# Editing a nanobody against a Shewanella acetyltransferase

The target is ribosomal protein S18-alanine N-acetyltransferase from an unclassified Shewanella.

Target sequence: MTRQLTGLSLSDISAMASIAQQLDYPLSETSLQGCFGALYRVSGIRVVDELVGFCICQQIIDEVTLLDICVAPAYQGQGIGCQLLQDSQQAAKQANAVVIMLEVKASNLGAQRLYQKFGFEQTGKRPNYYQTPQGREDAILMDWRID

Starting nanobody, numbered sequentially along the chain: EVQLVESGGGLVQPGGSLRLSCAASGRTFADYAMAWFRQAPGQEREFVAGITRRRGSTLYADSVRGRFTNSRDNSKNTLYLQMNSLRAEDTAVYYCAAFEPFPRGPFDDPSQYAYWGQGTLVTVSS

Computed backbone of the complex, before any changes:
Amino acid sequence: MTRQLTGLSLSDISAMASIAQQLDYPLSETSLQGCFGALYRVSGIRVVDELVGFCICQQIIDEVTLLDICVAPAYQGQGIGCQLLQDSQQAAKQANAVVIMLEVKASNLGAQRLYQKFGFEQTGKRPNYYQTPQGREDAILMDWRID
Amino acid sequence: EVQLVESGGGLVQPGGSLRLSCAASGRTFADYAMAWFRQAPGQEREFVAGITRRRGSTLYADSVRGRFTNSRDNSKNTLYLQMNSLRAEDTAVYYCAAFEPFPRGPFDDPSQYAYWGQGTLVTVSS
Repeated sequence: MTRQLTGLSLSDISAMASIAQQLDYPLSETSLQGCFGALYRVSGIRVVDELVGFCICQQIIDEVTLLDICVAPAYQGQGIGCQLLQDSQQAAKQANAVVIMLEVKASNLGAQRLYQKFGFEQTGKRPNYYQTPQGREDAILMDWRID
Repeated sequence: EVQLVESGGGLVQPGGSLRLSCAASGRTFADYAMAWFRQAPGQEREFVAGITRRRGSTLYADSVRGRFTNSRDNSKNTLYLQMNSLRAEDTAVYYCAAFEPFPRGPFDDPSQYAYWGQGTLVTVSS
């Protein structure tokens, strides 16, 4: 099936929230409504007409924060997250950004390896930042510096 | 929680200069984009200048561009506003504020800022 990478709009909020709910990711429709202002870039990948993944970035002047990258469980392991991340890196370069910053759970070694593969480097840690069912967990801070 | 305290306000003549400081304590100052706002009597809070977390890149309101310089020193947990060529219309209470990373809205909107100082009065007398 051909994948289409597109910019998303307010009409995609219900589909985005559905993907987050499938992942038990805490991202409500109310939170998503705030992500379509001038500071934000929201992109997604569709298979046929179905939204299967999305990425939300916030850019303040020349600094980007990758806020969310979510892929529907049925489509994980197919390179959709990689494609969304690569698109975000290209969009940041074209928007004259100098860095993309993100936070990831310390236990999420898969995501950390993915970010490292795409040139992100650890810059710090927030102890006991995330609440999980097993207790508190550190956040790993990672930056991609744009030449 | 971060706590913010402004200082450096006072009385100054038109054309003069003043430097405001905002000392931060509590959580890591470096993780917040920061801004200065001001409020004249009977008016809403007005965005003055913003500054990014890492590189310290700045955004200015048109009314202050070229006259004010916003900067930060993350090693001292301090935000600065250098105000030059001051005018009577710059008279206001000046506030520093920390941009909340989870509310997702405009950088110049006061409602997007989680933490505020109590303000410092700047008076430019004619």

All structures and binding outcomes here are computed, and none has been checked by experiment.

## 1. What does E100D + P103S + D108E do in CDR3?

It comes out ahead in the prediction and becomes the baseline. Binder positions 100 and 108 make no lasting contact before or after, and 103 only grazes the target's Y40. Elsewhere, the binder's R55 gains a salt bridge to the target's D147, while its D31 stops resting against target R126. The benefit may be indirect, and no single edit can claim it.

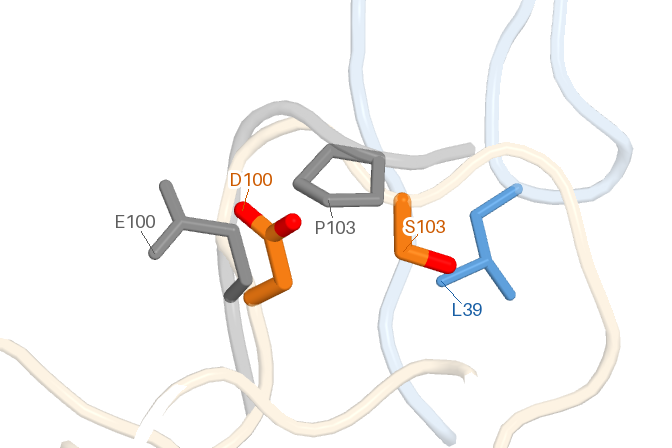
P103S and E100D near target L39, with the old binder laid onto the new pose; old side chains are gray, new ones orange and target residues blue. Each close-up shows one of several predicted models, with close polar atoms joined by dashes; a bond that most other predictions lack is treated as absent in the text.

## 2. How does R53K + R104K + F107Y fare?

Predicted affinity is lower, so the baseline stays. In CDR2, K53 keeps arginine's contact with the target's M101. In CDR3, K104 adds a backbone hydrogen bond to target A38, and the ring at 107 moves from target I60 to I61. The binder's R55 loses its new salt bridge, which may contribute to the decline.

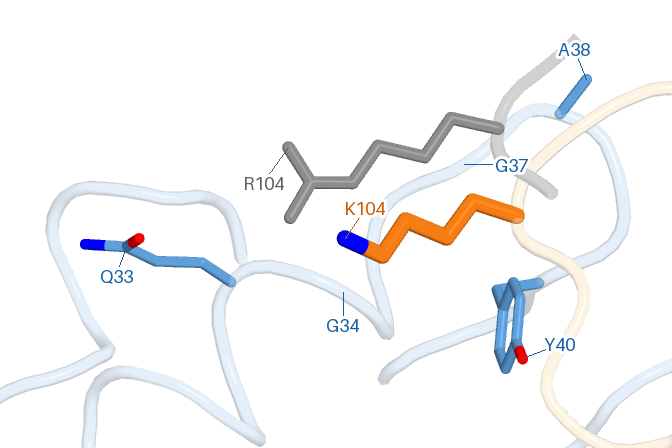
R104K with target Q33, G34, G37, A38 and Y40.

## 3. What about R104K alone?

It ranks lower and is dropped. The binder's arginine lay against the target's G34, whereas lysine touches C35, hydrogen-bonds through its backbone to Y40 and pairs with D68. Those contacts look useful and do not explain the loss.

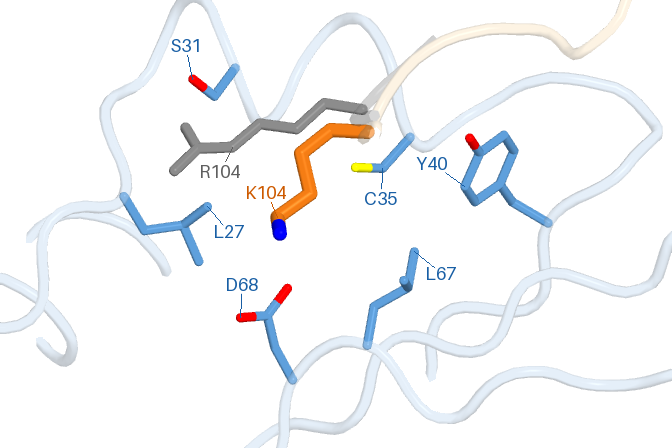
R104K with target L27, S31, C35, Y40, L67 and D68, the old binder laid onto the new pose.

## 4. Where does P101G + G105R lead?

The modelled interface deteriorates, and neither edit is kept. The binder's P101 had no persistent contact and its G105 only brushed the target's L39, yet the variant cannot be placed reliably. Proline restricts a backbone and glycine permits unusual turns, so the original pair may help shape CDR3.

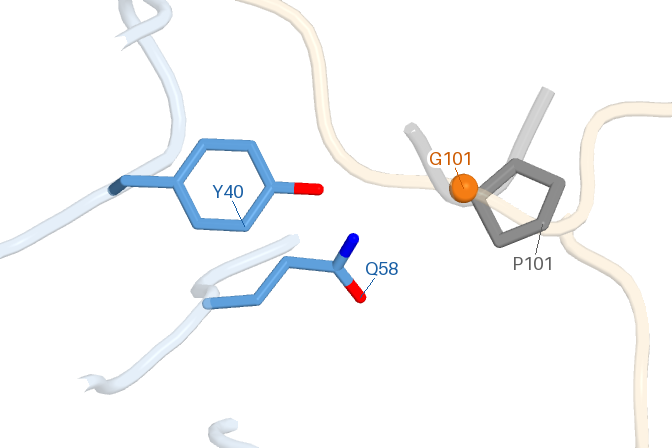
P101G with target Y40 and Q58, the variant laid onto the earlier design's pose.

## 5. What happens with A33I in CDR1?

The modelled interface improves, and I33 joins the baseline. Alanine made no sustained contact, but the longer isoleucine reaches the target's I60, plausibly filling a hydrophobic gap. The binder's D100 also gains a salt bridge to target R126, and its F102 settles against target T65.

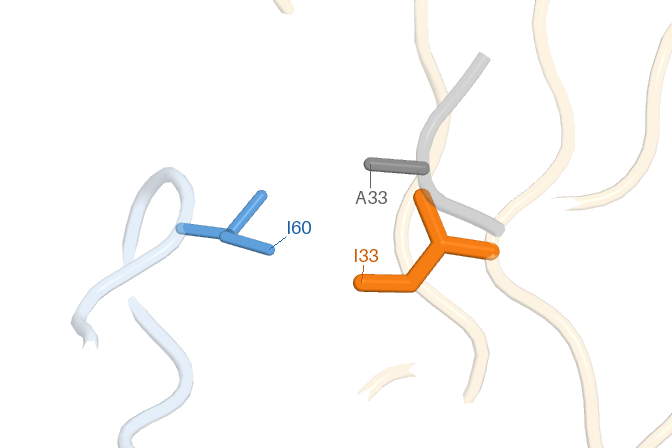
A33I beside target I60.

## 6. What comes of D31T + P106D?

The prediction is essentially level, and the baseline stands. In CDR1, threonine skims the target's R126 much as aspartate did, and also brushes L141. In CDR3, D106 just reaches target L39, where proline had no stable contact. Such light touches seem to count for little.

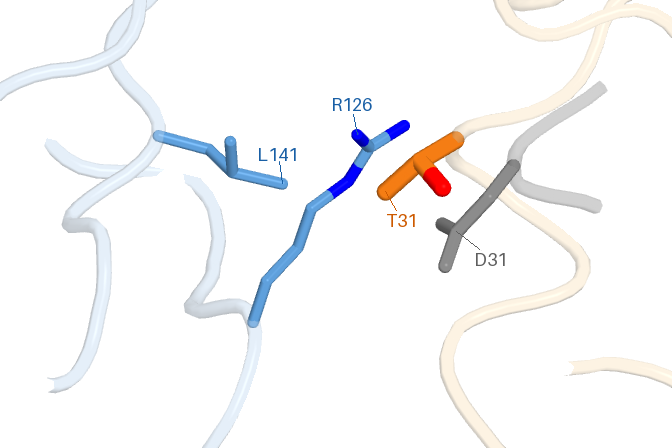
D31T with target R126 and L141.

## 7. How does CDR2 respond to S57N?

The predicted effect is negative, so serine stays. Both side chains lie against the target's I61 and hydrogen-bond to its D62. The contacts offer no explanation, though the larger amide may fit less comfortably.

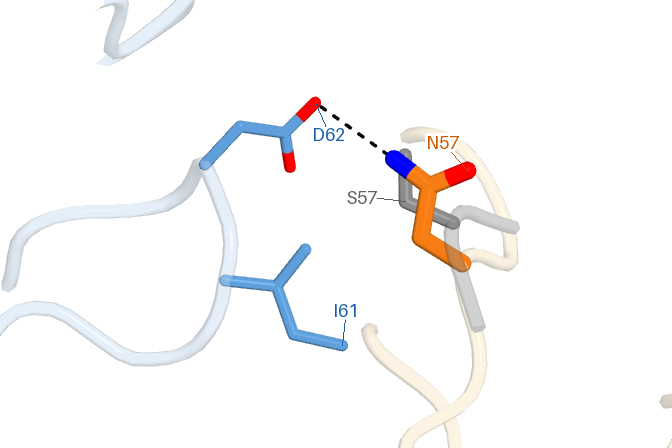
S57N with target I61 and D62.

## 8. What follows from R104S + F107V?

It falls far behind in the prediction and is discarded. The binder's R104 had lain along the target's L27 and C35 and formed a salt bridge with D68; the short, neutral serine touches Y40 instead. Valine at 107 hardly reaches target I60, which phenylalanine covered.

The pose shifts, and the binder's D100 and F102 lose contacts too. New backbone hydrogen bonds from its S103 to target Y40 and Q58 do not compensate. Shrinking both side chains probably removes support for CDR3.

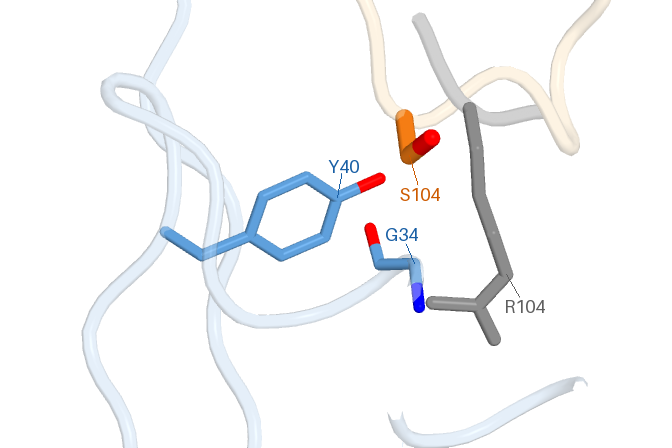
R104S with target G34 and Y40, the old binder laid onto the new pose.

## 9. What is the effect of I33M + T52Y?

Predicted affinity is much lower, leaving the baseline in place. The binder's I33 had rested on target I60, while T52 in CDR2 fitted against target I61 and E63, hydrogen-bonding to the latter. No dependable pose emerges for the variant. Tyrosine may be too bulky for threonine's spot, but methionine could share the blame.

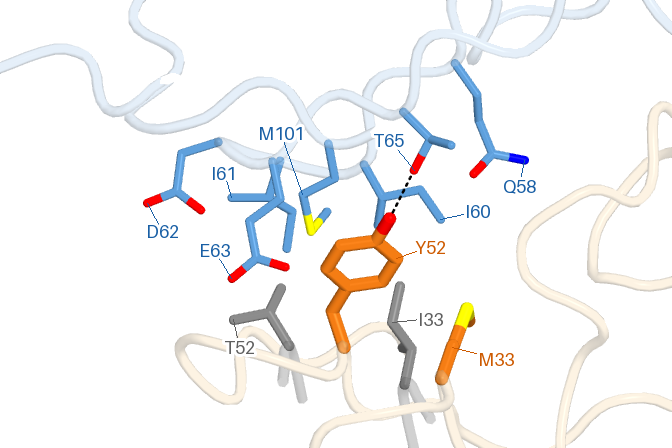
T52Y and I33M with target Q58, I60, I61, D62, E63, T65 and M101.

## 10. How does I33A + F107Y turn out?

It ranks far lower and is set aside. Both original side chains touched the target's I60, and the model is now unsure where the binder sits. Trimming one and adding a hydroxyl to the other may weaken a shared hydrophobic patch, consistent with the gain from I33 in round 5.

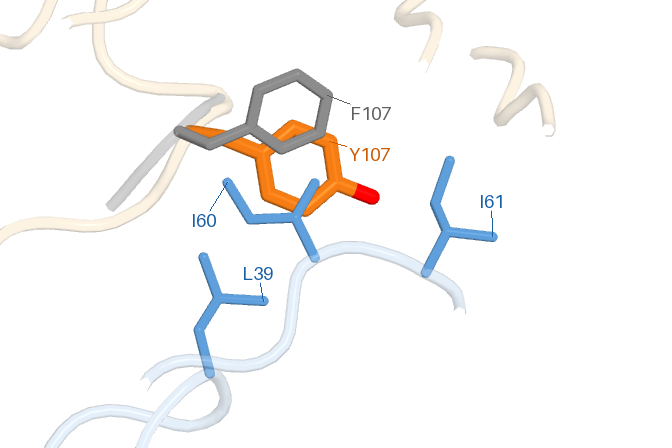
F107Y with target L39, I60 and I61.

## 11. What does S57D + F102I + F107P bring?

The predicted effect is strongly negative, and nothing carries forward. With no trustworthy pose, only the old contacts offer clues. The binder's F102 spread across target T65, M101, L102, E103 and L141, and its F107 met target I60. Both rings are gone, and D57 puts a negative charge where serine bonded to the target's acidic D62. Any of these could hurt.

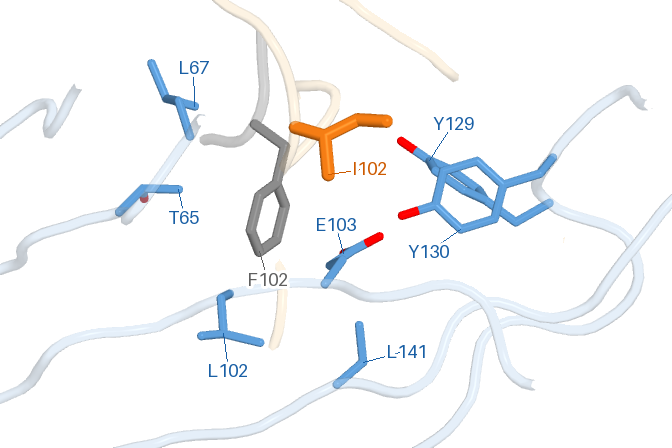
F102I with target T65, L67, L102, E103, Y129, Y130 and L141.

## 12. How does R53L + D100Q + E108D compare?

It comes out behind in the prediction, so the baseline holds. Leucine keeps the contact with the target's M101, and binder position 108 remains out of touch. Neutral Q100 loses aspartate's salt bridge to target R126, while the binder's I33 and F102 slip off target I60 and M101, respectively. These losses may matter more than the leucine.

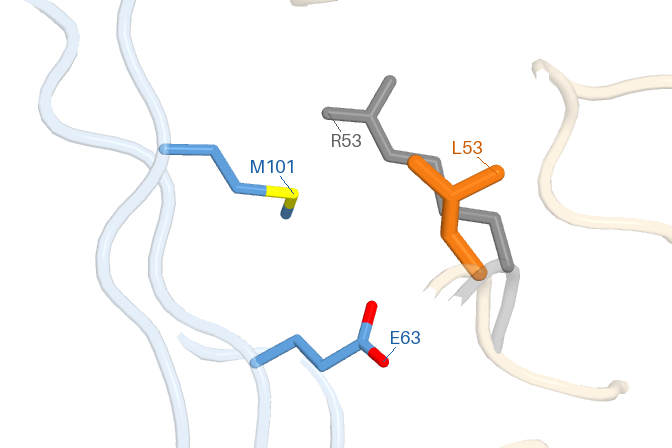
R53L with target E63 and M101.

## 13. And R53I by itself?

Predicted affinity is higher, making this the new baseline. Isoleucine lies against the target's M101, with a backbone hydrogen bond to E63. Next door, the binder's R54 gains contact with target V99 and is no longer close to the like-charged R145. A compact hydrophobic side chain plausibly suits methionine, and it removes a positive charge that sat near target R126 in the starting design.

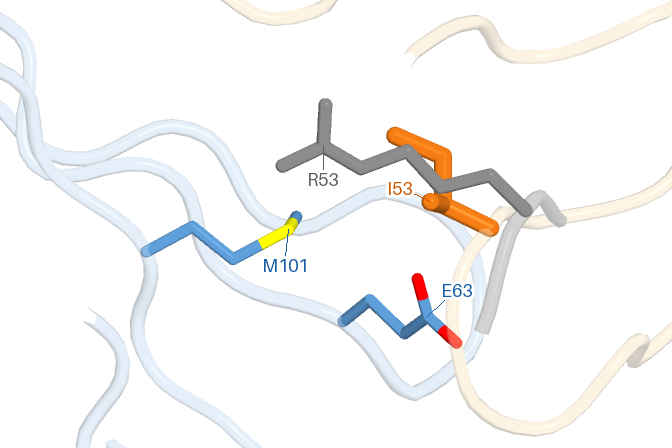
R53I with target E63 and M101.

## 14. What changes with D31E + L59F?

The pair ranks higher, and both edits enter the baseline. Glutamate, one carbon longer, forms a salt bridge with the target's R126, which aspartate was only grazing. In CDR2, phenylalanine extends leucine's contact with target I61 to I60 as well. Either could drive the gain, which comes despite the binder's R54 again approaching target R145.

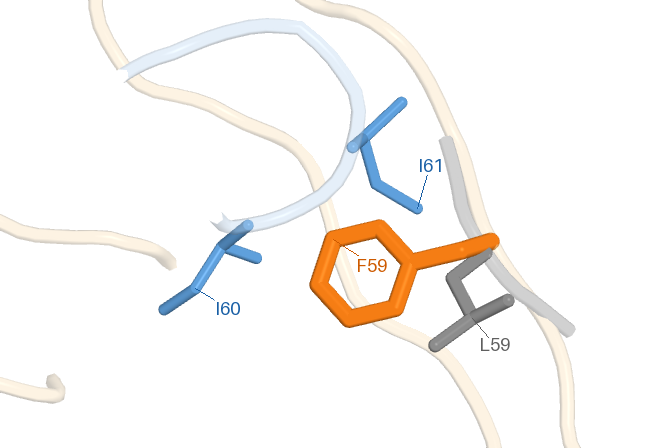
L59F with target I60 and I61.

## 15. What happens on reverting with I53R?

The modelled interface deteriorates sharply, so isoleucine stays. Arginine retains the contacts with target M101 and E63, but the binder's E31 loses its salt bridge to target R126, and its R104 moves from target L27 to L67. The restored positive charge may disturb the pairing around R126.

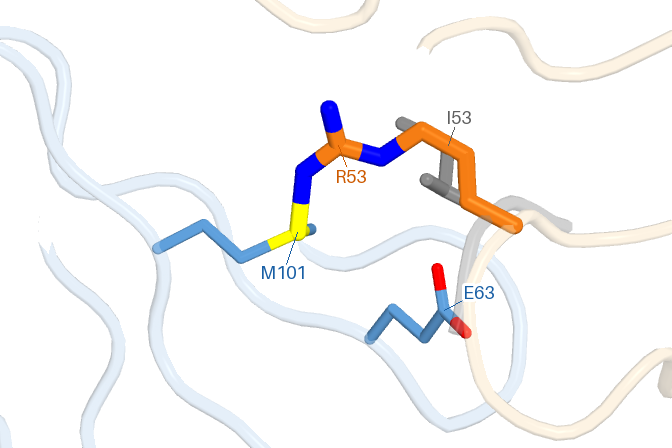
I53R with target E63 and M101.

## What does this target want from a binder?

The best design comes from round 14 and carries D31E + A33I + R53I + L59F + E100D + P103S + D108E. It ranks far above the start, with a confidently predicted interface.

Final sequence: EVQLVESGGGLVQPGGSLRLSCAASGRTFAEYIMAWFRQAPGQEREFVAGITIRRGSTFYADSVRGRFTNSRDNSKNTLYLQMNSLRAEDTAVYYCAAFDPFSRGPFEDPSQYAYWGQGTLVTVSS

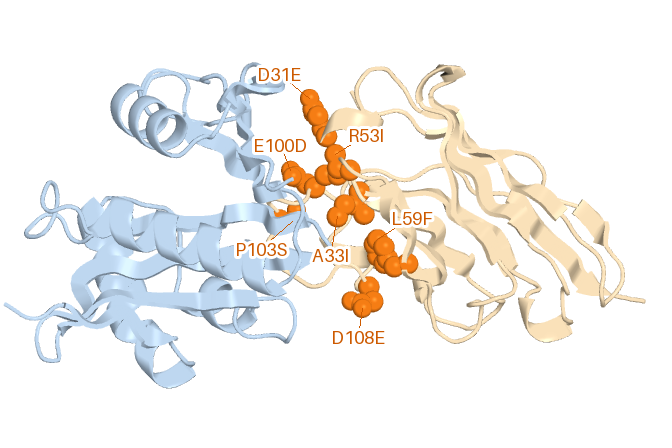
The final complex, with the target pale blue, the binder pale orange and side chains that differ from the start as orange spheres.

The predictions favor hydrophobic cover for the target's I60, supplied by the binder's I33, F59, F99 and F107. They also favor isoleucine at binder position 53 against target M101, with the ring of F102 nearby. Of the retained edits, only I33 and I53 were tested alone.

Around these patches, the favored design matches charges. The binder's E31 and D100 pair with target R126, while its R54 meets target D143, R55 meets D62 and D147, and R104 meets D68. Small hydroxyl side chains at binder positions 52 and 57 hydrogen-bond to target E63 and D62.

The predictions argue against arginine at binder position 53, lysine at 104 and asparagine at 57. On the weaker evidence of combined edits, they also discourage adding bulk at 52, removing the charge at 100, replacing F102 or F107, and disturbing P101 and G105.